The target is a YciK family oxidoreductase from Pseudomonadota.

Target sequence: MPGPDERLEGGAFVVTGASRGIGRAIALDLARRGASVVLVAKKRAGLEAVLDIIEGFGGQAVAVDVDLGDHEKLVAVADAIGQLHPQINGLVNAAAALGPMTALEWTDLANWRRVIDVNLTGTFAMTRVLMPLLRKAPWASIVNLSAAQGRQGRAWWGAYSAAKFGVESLTQTWAQELEKTEVRINAVDPGPTQTDMRQRAYPGEMPDRNPPPEQILPIFRFLLSPASRGVTGRALNARDFMPE

Starting minibinder sequence: DFDFDDEDDEEEVMFQFEAFKQQVQQLMASGDKKLAKAFVEEFAEQLEMRIELFGNDDLLEALEEIVKEVFN

Modelled complex:
């Protein structure tokens, strides 16, 4: 397993959902290891904050604000990325909208459609438009963030769950179609992680049972490296790869 | 930090809060208090984190009141 000091100089990666959460953690980790990172998220302000951090430690990144639900804009995004990086070694699809937490029969169609448009169609569309850049690299890896709700339905998770099941399907389908290429694609359930909010609110009184985000990075470091050659089409759990 | 919500703006989070509130009201009105507690345990912290990102203290206070009502 590649460690936190394994270098990626010369590598280029696109990370959606890069302004916060696991997408942010992955983007920062790649940049710290010398990769160039294209930070993608809906809100520019969140991307600027991450960009400032990366530039502060001497890393290389650019920010691209786009709503993944605006599917027609993604071709132009891919063209812009291609001008900066004629090939890319990876794509992390971590962007997601949660949607309403309610029973399916109470779920408004507009909100259902929004979740599908961002989480499923947006993941498909972004991967599709970047595929030419991925194919040009001597190795490339696509990582789709999944969830437990993408592998087992649960009450109230509605459109989010449906979209993540679809993302699992896209992962399996594309892995088979890319079999004879150097492009891999895998789905990872990151599991819940420790939040700063809970620790600030209840310091020392309520131990957080969730791991900090850095403890679940090992699977992502492995997948986003040459070491994962031959690993494709998998449904993985990040917690299975946590250090002892 | 781990909620996949970077695509949610404040208007979407406010809508999520209203859906959460309506679901709790429905479960409590039906007498299904055990299920209302399970629902709140599943989603309240996720929603809290989203609300805090926008600094909406009124909405955060409203969420805390709903949680207190369900567990009291």
């Amino acid at each position: 397993m590649p460690g936190p000091d394994e270098r990626l100089e010369g590598g280029a990666f696109v990370v959606t959902g890069a302004s916060r959460g696991i997408g942010r953690a992955i983007a920062l980790d790649l940049a710290r290891r010398g990769a160039s990172v294209v930070l993608v998220a809906k809100k520019r302000a969140g991307l600027e904050a991450v960009l400032d951090i990366i530039e502060g430690f001497g890393g290389q990144a650019v920010a691209v604000d786009v709503d993944l639900g605006d599917h027609e804009k993604l071709v132009a995004v891919a063209d812009a990325i291609g001008q900066l990086h004629p090939q890319i070694n990876g794509l992390v699809n971590a962007a997601a909208a949660l949607g309403p937490m309610t029973a399916l029969e109470w779920t408004d169609l507009a909100n259902w459609r929004r979740v599908i448009d961002v989480n499923l169609t947006g993941t498909f569309a972004m991967t599709r438009v970047l595929m030419p850049l991925l194919r040009k690299a001597p190795w490339a890896s696509i990582v789709n963030l999944s969830a437990a709700q993408g592998r087992q339905g649960r009450a109230w998770w509605g459109a989010y769950s449906a979209a993540k099941f679809g993302v699992e399907s896209l992962t399996q389908t594309w892995a088979q179609e890319l079999e004879k290429t150097e492009v891999r694609i895998n789905a990872v359930d990151p599991g819940p992680t420790q939040t700063d909010m809970r620790q600030r609110a209840y310091p020392g009184e309520m131990p957080d049972r969730n791991p900090p985000p850095e403890q679940i990075l090992p699977i992502f470091r492995f997948l986003l490296s040459p070491a994962s050659r031959g690993v494709t089409g998998r449904a993985l759990n990040a917690r299975d790869f946590m250090p002892e | 930090d781990f909620d996949f919500d970077d695509e949610d703006d404040e208007e979407e989070v406010m809508f999520q809060f209203e859906a959460f509130k309506q679901q709790v009201q429905q479960l409590m009105a039906s007498g299904d208090k055990k299920l209302a507690k399970a629902f709140v345990e599943e989603f309240a912290e996720q929603l809290e984190m989203r609300i805090e990102l926008f600094g909406n203290d009124d909405l955060l206070e409203a969420l805390e009141e709903i949680v207190k009502e369900v567990f009291n």

All structures and outcomes described here are computed predictions, and none has been measured.

## Step 1: L27Y and F39Y

The starting design is the first template, the design to be edited and compared against. Its Leu27, in helix 1, has no consistent target contact, while Phe39, in helix 2, rests on target Met101 and Trp156.

Replacing both with tyrosine is predicted to be beneficial, and the variant becomes the template. Tyr27 packs against target Trp156 and hydrogen-bonds to it. Tyr39 keeps the old packing and adds a hydrogen bond to the target's Met101 backbone. Tyrosine probably suits this patch by pairing a ring with a hydroxyl, though this step cannot divide the credit.

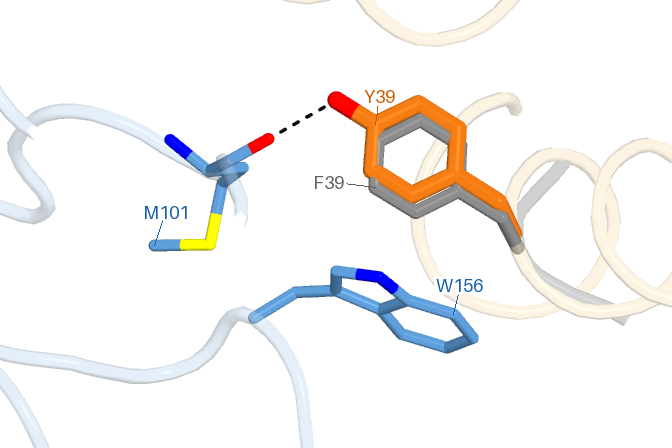
F39Y beside target Met101 and Trp156, with the old side chain gray, the new one orange and target residues blue. Here and below, any dashes link polar atoms that lie close in one sampled model; the text counts only contacts that most of the models share.

## Step 2: F15V

Binder Phe15, in helix 1, lies against target Asn111. The valine variant scores above the template, so F15V is kept. Val15 only grazes target Pro100 and Asn111, but the binder shifts, and its N-terminal loop gains contacts with target Ala41 and Leu98. Removing a bulky ring may let the rest of the binder settle more comfortably.

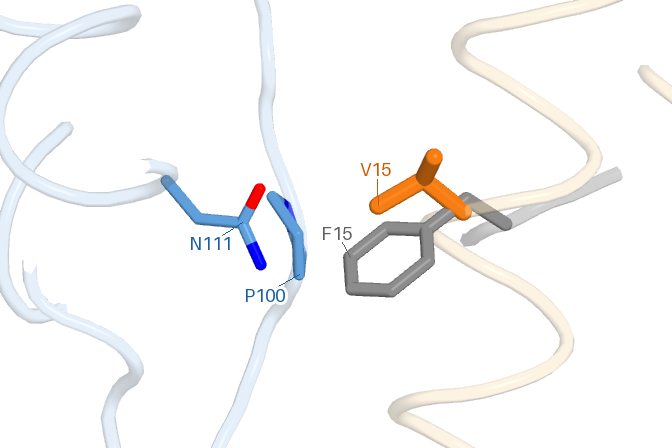
F15V near target Pro100 and Asn111.

## Step 3: Q16M

Binder Gln16, also in helix 1, touches target Gly99 and Pro100. Methionine here is predicted to be neutral, and the template stands. Met16 additionally reaches target Leu98, while the pose moves and binder Asp8 loses its backbone hydrogen bond to target Arg20. The gain and loss may cancel.

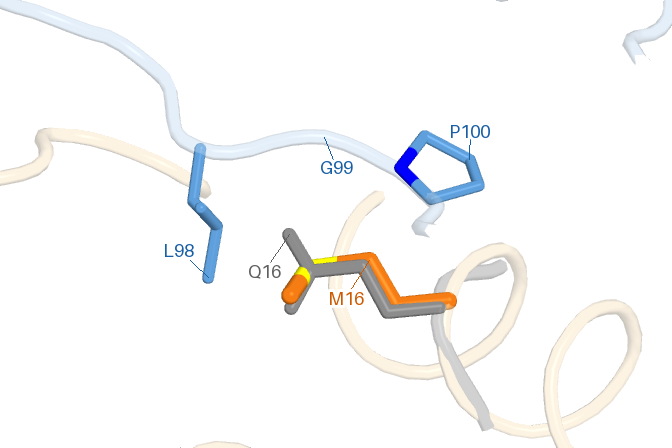
Q16M with target Leu98, Gly99 and Pro100.

## Step 4: D5E and D6F

In the binder's loop, Asp5 touches target Gly21 and hydrogen-bonds to the Ile22 backbone. Binder Asp6 forms a salt bridge and a backbone hydrogen bond with target Arg20, and lies against Ala97 and Leu98.

The pair scores level with the template and is not adopted. Glu5 makes only faint contact, while Phe6 meets target Leu98 and Tyr160. Aromatic packing may roughly compensate for the lost polar bonds.

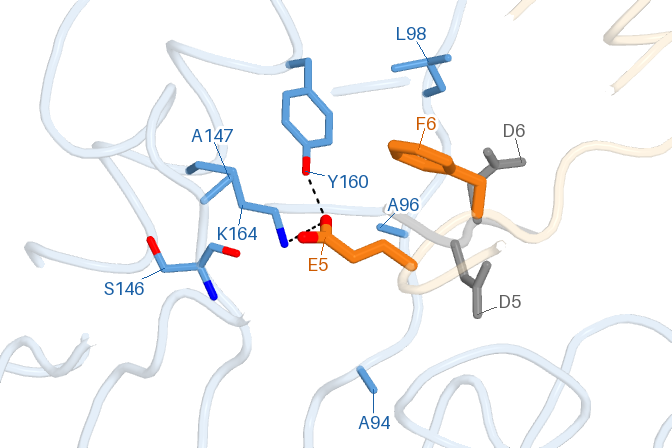
D5E and D6F near target Ala96, Leu98 and Tyr160.

## Step 5: E12K and E45D

Binder Glu12, in helix 1, forms salt bridges with target Lys42 and Arg114. Binder Glu45, in helix 2, leans on target Tyr202.

Together the replacements are predicted to be severely damaging, and both are discarded. In a shifted pose, Asp45 hydrogen-bonds to target Thr195, but Lys12 puts a positive charge beside target Lys42. The charge reversal is the likelier cause, although a double replacement cannot establish that.

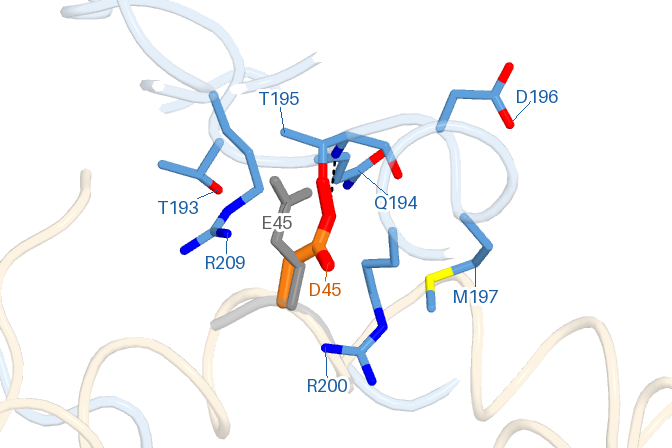
E45D near target Thr195, Met197 and Arg200, with the old binder laid onto the new pose.

## Step 6: E12K

This time only binder Glu12 changes, at its site between target Lys42 and Arg114. The variant scores far below the template and is rejected. No reliable pose emerges, so new contacts cannot be assigned. E12K is thus sufficient for a large predicted loss, probably because it turns attraction to a basic patch into repulsion. The effect of E45D alone remains unknown.

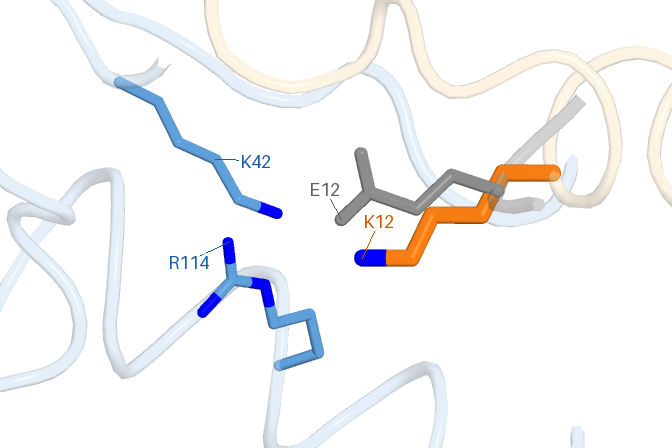
E12K with target Lys42 and Arg114.

## Step 7: D1I

Asp1, at the tip of the binder's loop, only brushes target Trp157. Isoleucine is predicted to be tolerated without benefit, leaving the template unchanged. Ile1 has equally slight contact with target Pro192 and Arg198, suggesting that this terminal side chain contributes little.

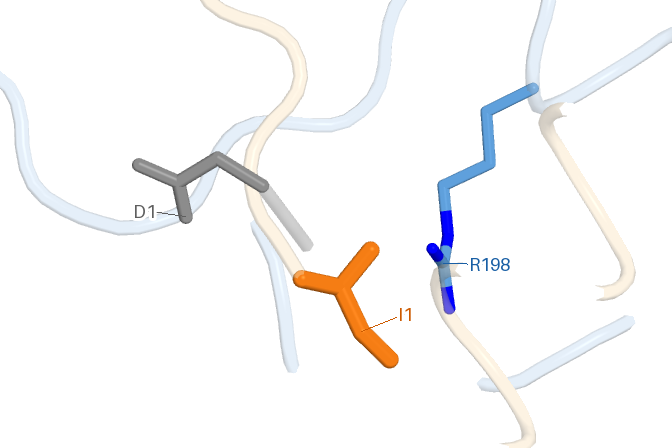
D1I near target Arg198, with the old binder superimposed on the new pose.

## Step 8: L53I

Binder Leu53, in helix 2, sits against target Met197. Its isomer isoleucine scores about the same and is not retained. Ile53 keeps that contact and adds target Arg200 and Ala201, while the binder's loop gains some contacts and loses several hydrogen bonds. The extra packing may be offset by that rearrangement.

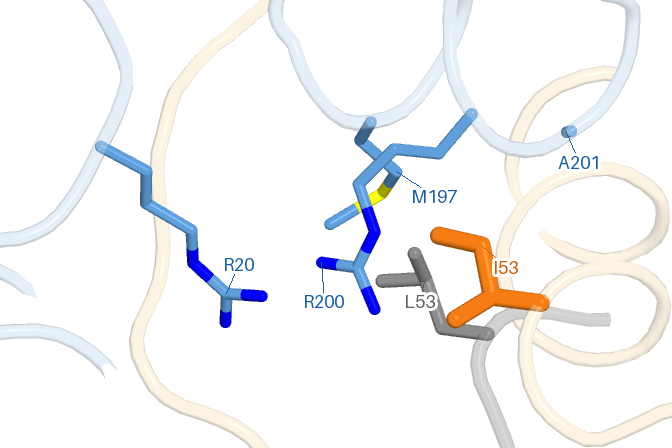
L53I among target Arg20, Met197, Arg200 and Ala201.

## Step 9: Q26R

Binder Gln26, in helix 1, rests on target Trp106. Arginine is predicted to be advantageous and enters the template. Arg26 preserves the tryptophan contact and hydrogen-bonds to target Thr102, as binder Gln23 now does too. Arginine plausibly fits because its long side chain can lie along a ring while donating a hydrogen bond.

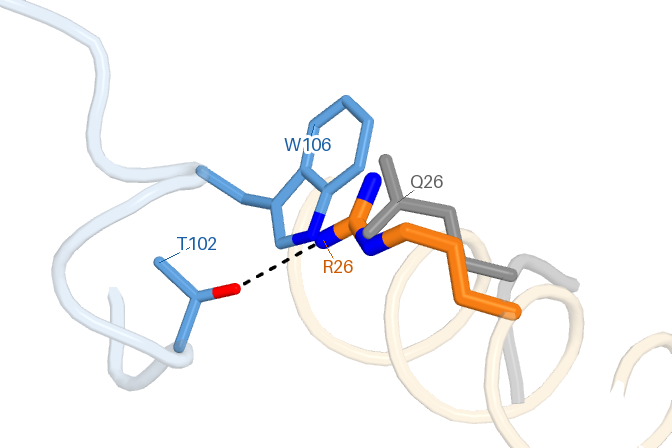
Q26R beside target Thr102 and Trp106.

## Step 10: D5E, D6F and Q16M

The replacements from steps 3 and 4 are now combined. In the template, Asp5 engages target Ile22, Asp6 pairs with target Arg20 and touches Ala97 and Leu98, and Gln16 meets target Gly99 and Pro100.

The combination is predicted to be deleterious and is dropped. Phe6 packs against target Ala96, Leu98 and Tyr160, and Met16 against target Leu98 and Gly99, but Glu5 is only loosely engaged. The new packing apparently fails to repay the loop's lost polar bonds. Replacements that are neutral apart need not stay so when combined on a changed template.

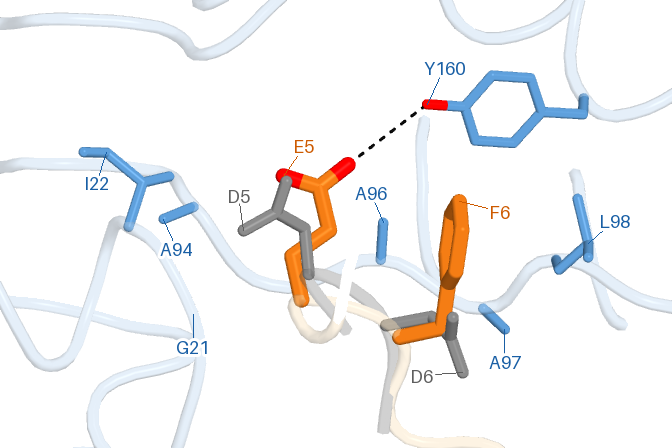
D5E and D6F near target Ile22, Ala96, Leu98 and Tyr160.

## Step 11: F43N

Binder Phe43, in helix 2, nestles against target Met101, Trp156 and Trp157. With asparagine the design scores far below the template, so phenylalanine stays. Asn43 retains only the Met101 contact. A small polar amide presumably cannot cover the hydrophobic surface of the tryptophans as a phenyl ring does.

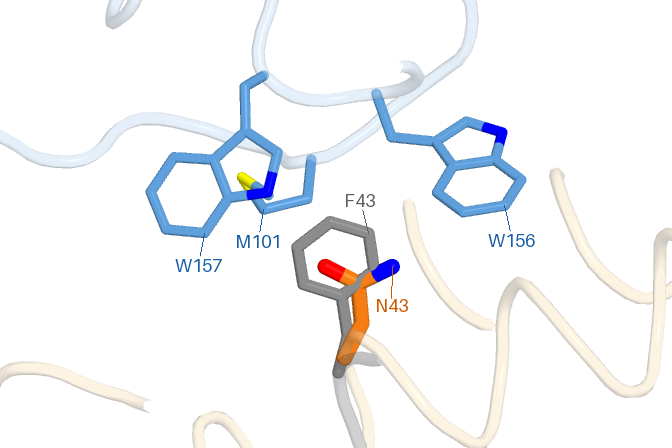
F43N with target Met101, Trp156 and Trp157.

## Step 12: F4Y and E7H

In the binder's loop, the Phe4 backbone hydrogen-bonds to target Arg20. Binder Glu7 touches target Ala41, hydrogen-bonds to the Lys42 backbone and pairs backbone to backbone with Ala96.

This variant scores below the template and is set aside. Tyr4 lies on target Gly21 and Ile22, and His7 moves among target Lys42, Asp67, Leu68, Ala97 and Val118, bonding to the Leu68 backbone. The pose shifts and binder Asp5 and Asp6 lose hydrogen bonds, so the new contacts may come at their neighbors' expense.

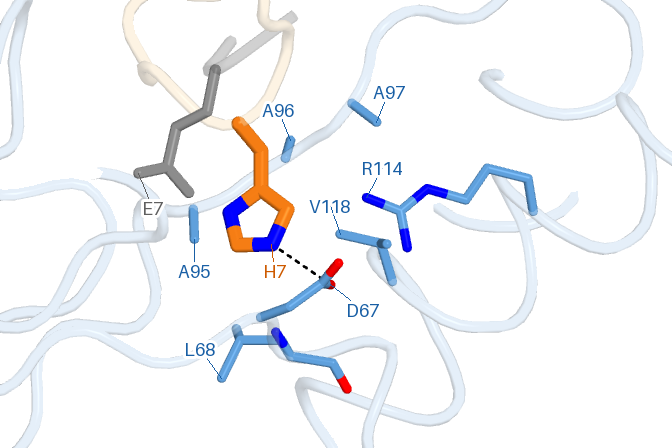
E7H near target Asp67, Leu68, Ala97 and Val118.

## Step 13: E7I

Here binder Glu7 alone is replaced, at its site by target Ala41, Lys42 and Ala96. Isoleucine is predicted to be damaging and is not kept. Ile7 finds no lasting partner, the binder moves, and its Asp6 loses the salt bridge to target Arg20. Glutamate probably helps position the whole loop, through a side-chain hydrogen bond that isoleucine cannot make.

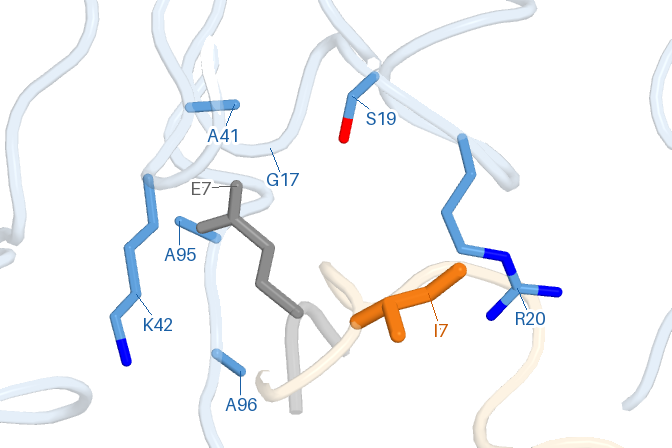
E7I near target Arg20, Ala41, Lys42 and Ala96.

## Step 14: Y27L

Binder Tyr27, which packs against and hydrogen-bonds to target Trp156, reverts to leucine while Tyr39 remains. The reversion scores below the template, and tyrosine is retained. Leu27 scarcely reaches Trp156, and the pose shifts. This isolates a contribution from Tyr27, probably through its ring and hydroxyl, but leaves that of Tyr39 unresolved.

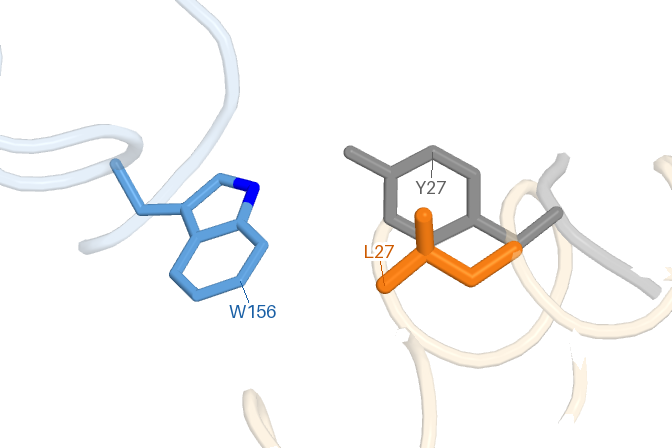
Y27L beside target Trp156.

## Step 15: D5L, A19S and Q46K

Binder Asp5 touches target Ile22 and hydrogen-bonds to its backbone. In the binder's helices, Ala19 skims target Pro100 and Thr102, and Gln46 skims target Leu98 and Trp157.

The set is predicted to be deleterious, so the template holds. Leu5 packs on target Ala96, Leu98 and Tyr160, Ser19 bonds to the target's Met101 backbone, and Lys46 lies on target Trp157. However, the shifted pose brings binder Glu7 near the like-charged target Asp67 and costs binder Asp6 some packing. These disturbances may outweigh the gains, but no single replacement can be blamed.

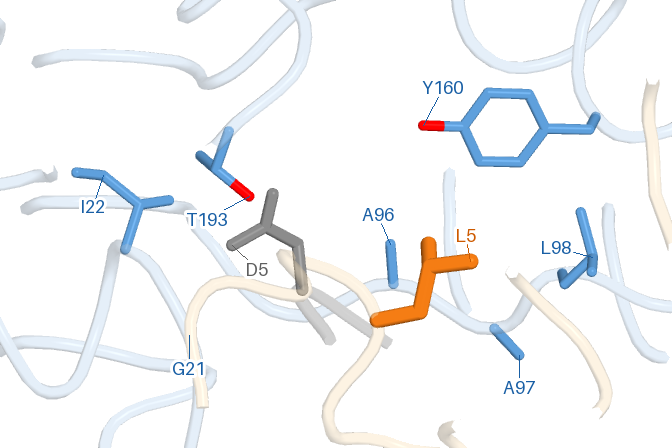
D5L near target Ile22, Ala96, Leu98 and Tyr160.

## Step 16: D5E, Q23T and L53Y

Binder Asp5 again starts at target Ile22. Gln23, in helix 1, hydrogen-bonds to target Thr102 and the Ala103 backbone, while Leu53, in helix 2, now only grazes target Arg20.

The variant scores above the template, and all three replacements are carried forward. Glu5 packs on target Ala96 and Ala97 and hydrogen-bonds to Tyr160. Thr23 keeps the bond to target Thr102, which binder Arg26 loses, and adds packing on target Trp106. Tyr53 rests on target Met197. Each new side chain plausibly helps, but the benefit belongs to the group, since D5E also appears in neutral and deleterious combinations.

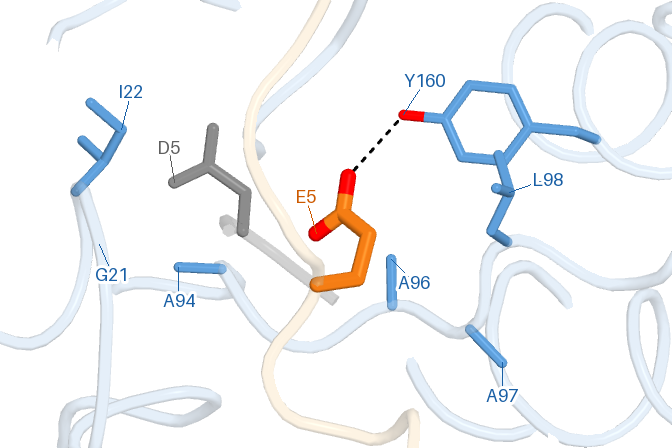
D5E with target Ile22, Ala96, Ala97 and Tyr160.

## Step 17: D3S, E42R and Y53R

Binder Asp3, in the loop, touches target Thr195, and binder Tyr53 covers target Met197. Glu42, in helix 2, forms a salt bridge with target Arg154, packs on Trp156 and hydrogen-bonds to Trp157.

These replacements are predicted to be damaging and are rejected. Ser3 makes little contact, Arg42 keeps only the packing on target Trp156, and Arg53 approaches target Arg20 in a shifted pose. Lost polar bonds and added positive charge near target arginines are the likely costs.

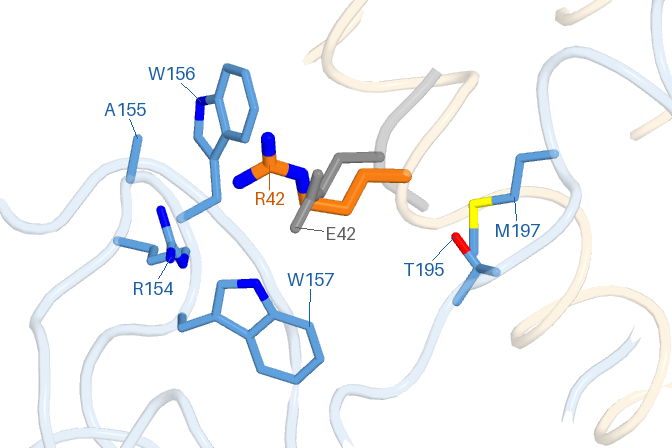
E42R near target Arg154, Trp156 and Trp157.

## Step 18: F4D, D8W and E42L

In the binder's loop, Phe4 lies on target Arg20, and Asp8 hydrogen-bonds to target Arg20 and the Leu98 backbone. Binder Glu42 engages target Arg154, Trp156 and Trp157.

The variant scores below the template and is not adopted. As the pose shifts, Asp4 is left with marginal contact, Trp8 turns to target Met197, and Leu42 touches only target Trp156. Losing the polar bonds of Glu42 is a plausible cause shared with step 17, though neither step isolates it.

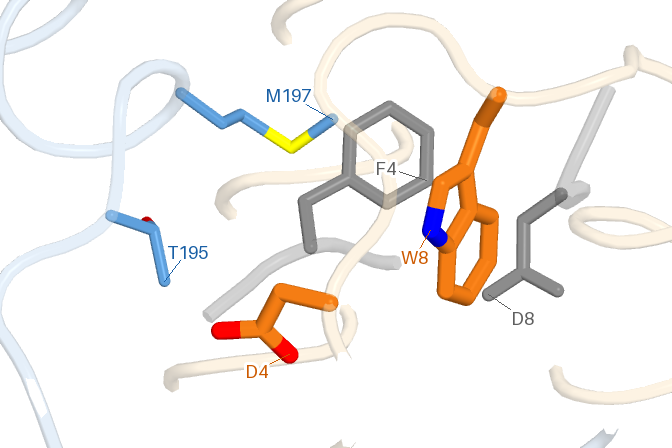
F4D and D8W near target Thr195 and Met197, with the old binder overlaid on the new pose.

## The final design and what the predictions favor

The best design is the template from step 16, carrying D5E, F15V, Q23T, Q26R, L27Y, F39Y and L53Y. It scores far above the starting design, and its interface is predicted with confidence.

Final sequence: DFDFEDEDDEEEVMVQFEAFKQTVQRYMASGDKKLAKAYVEEFAEQLEMRIEYFGNDDLLEALEEIVKEVFN

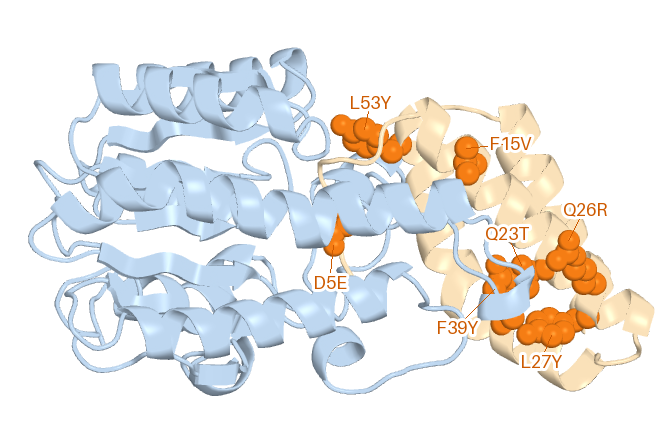
The final complex, with the target pale blue, the binder pale orange and side chains that differ from the start as orange spheres.

The predictions favor aromatic side chains over the target's Met101, Trp156 and Trp157. Single replacements support binder Phe43 and Tyr27, while Tyr39 is supported only as part of a pair. Along helix 1, they favor the compact valine over phenylalanine at position 15, and arginine at 26 against target Trp106. Binder Glu5, Thr23 and Tyr53 are favored as a group.

They also favor acidic residues facing the target's basic ones, above all binder Glu12 at target Lys42 and Arg114, and probably binder Glu42 at target Arg154. The binder's loop does best with Glu7 and its neighboring hydrogen bonds intact, and hydrophobic replacements there bring no predicted gain. The changes to avoid are positive charge at position 12 (and probably at 42 and 53), loss of the rings at 27 and 43, and new contacts that pull the loop away from its polar partners.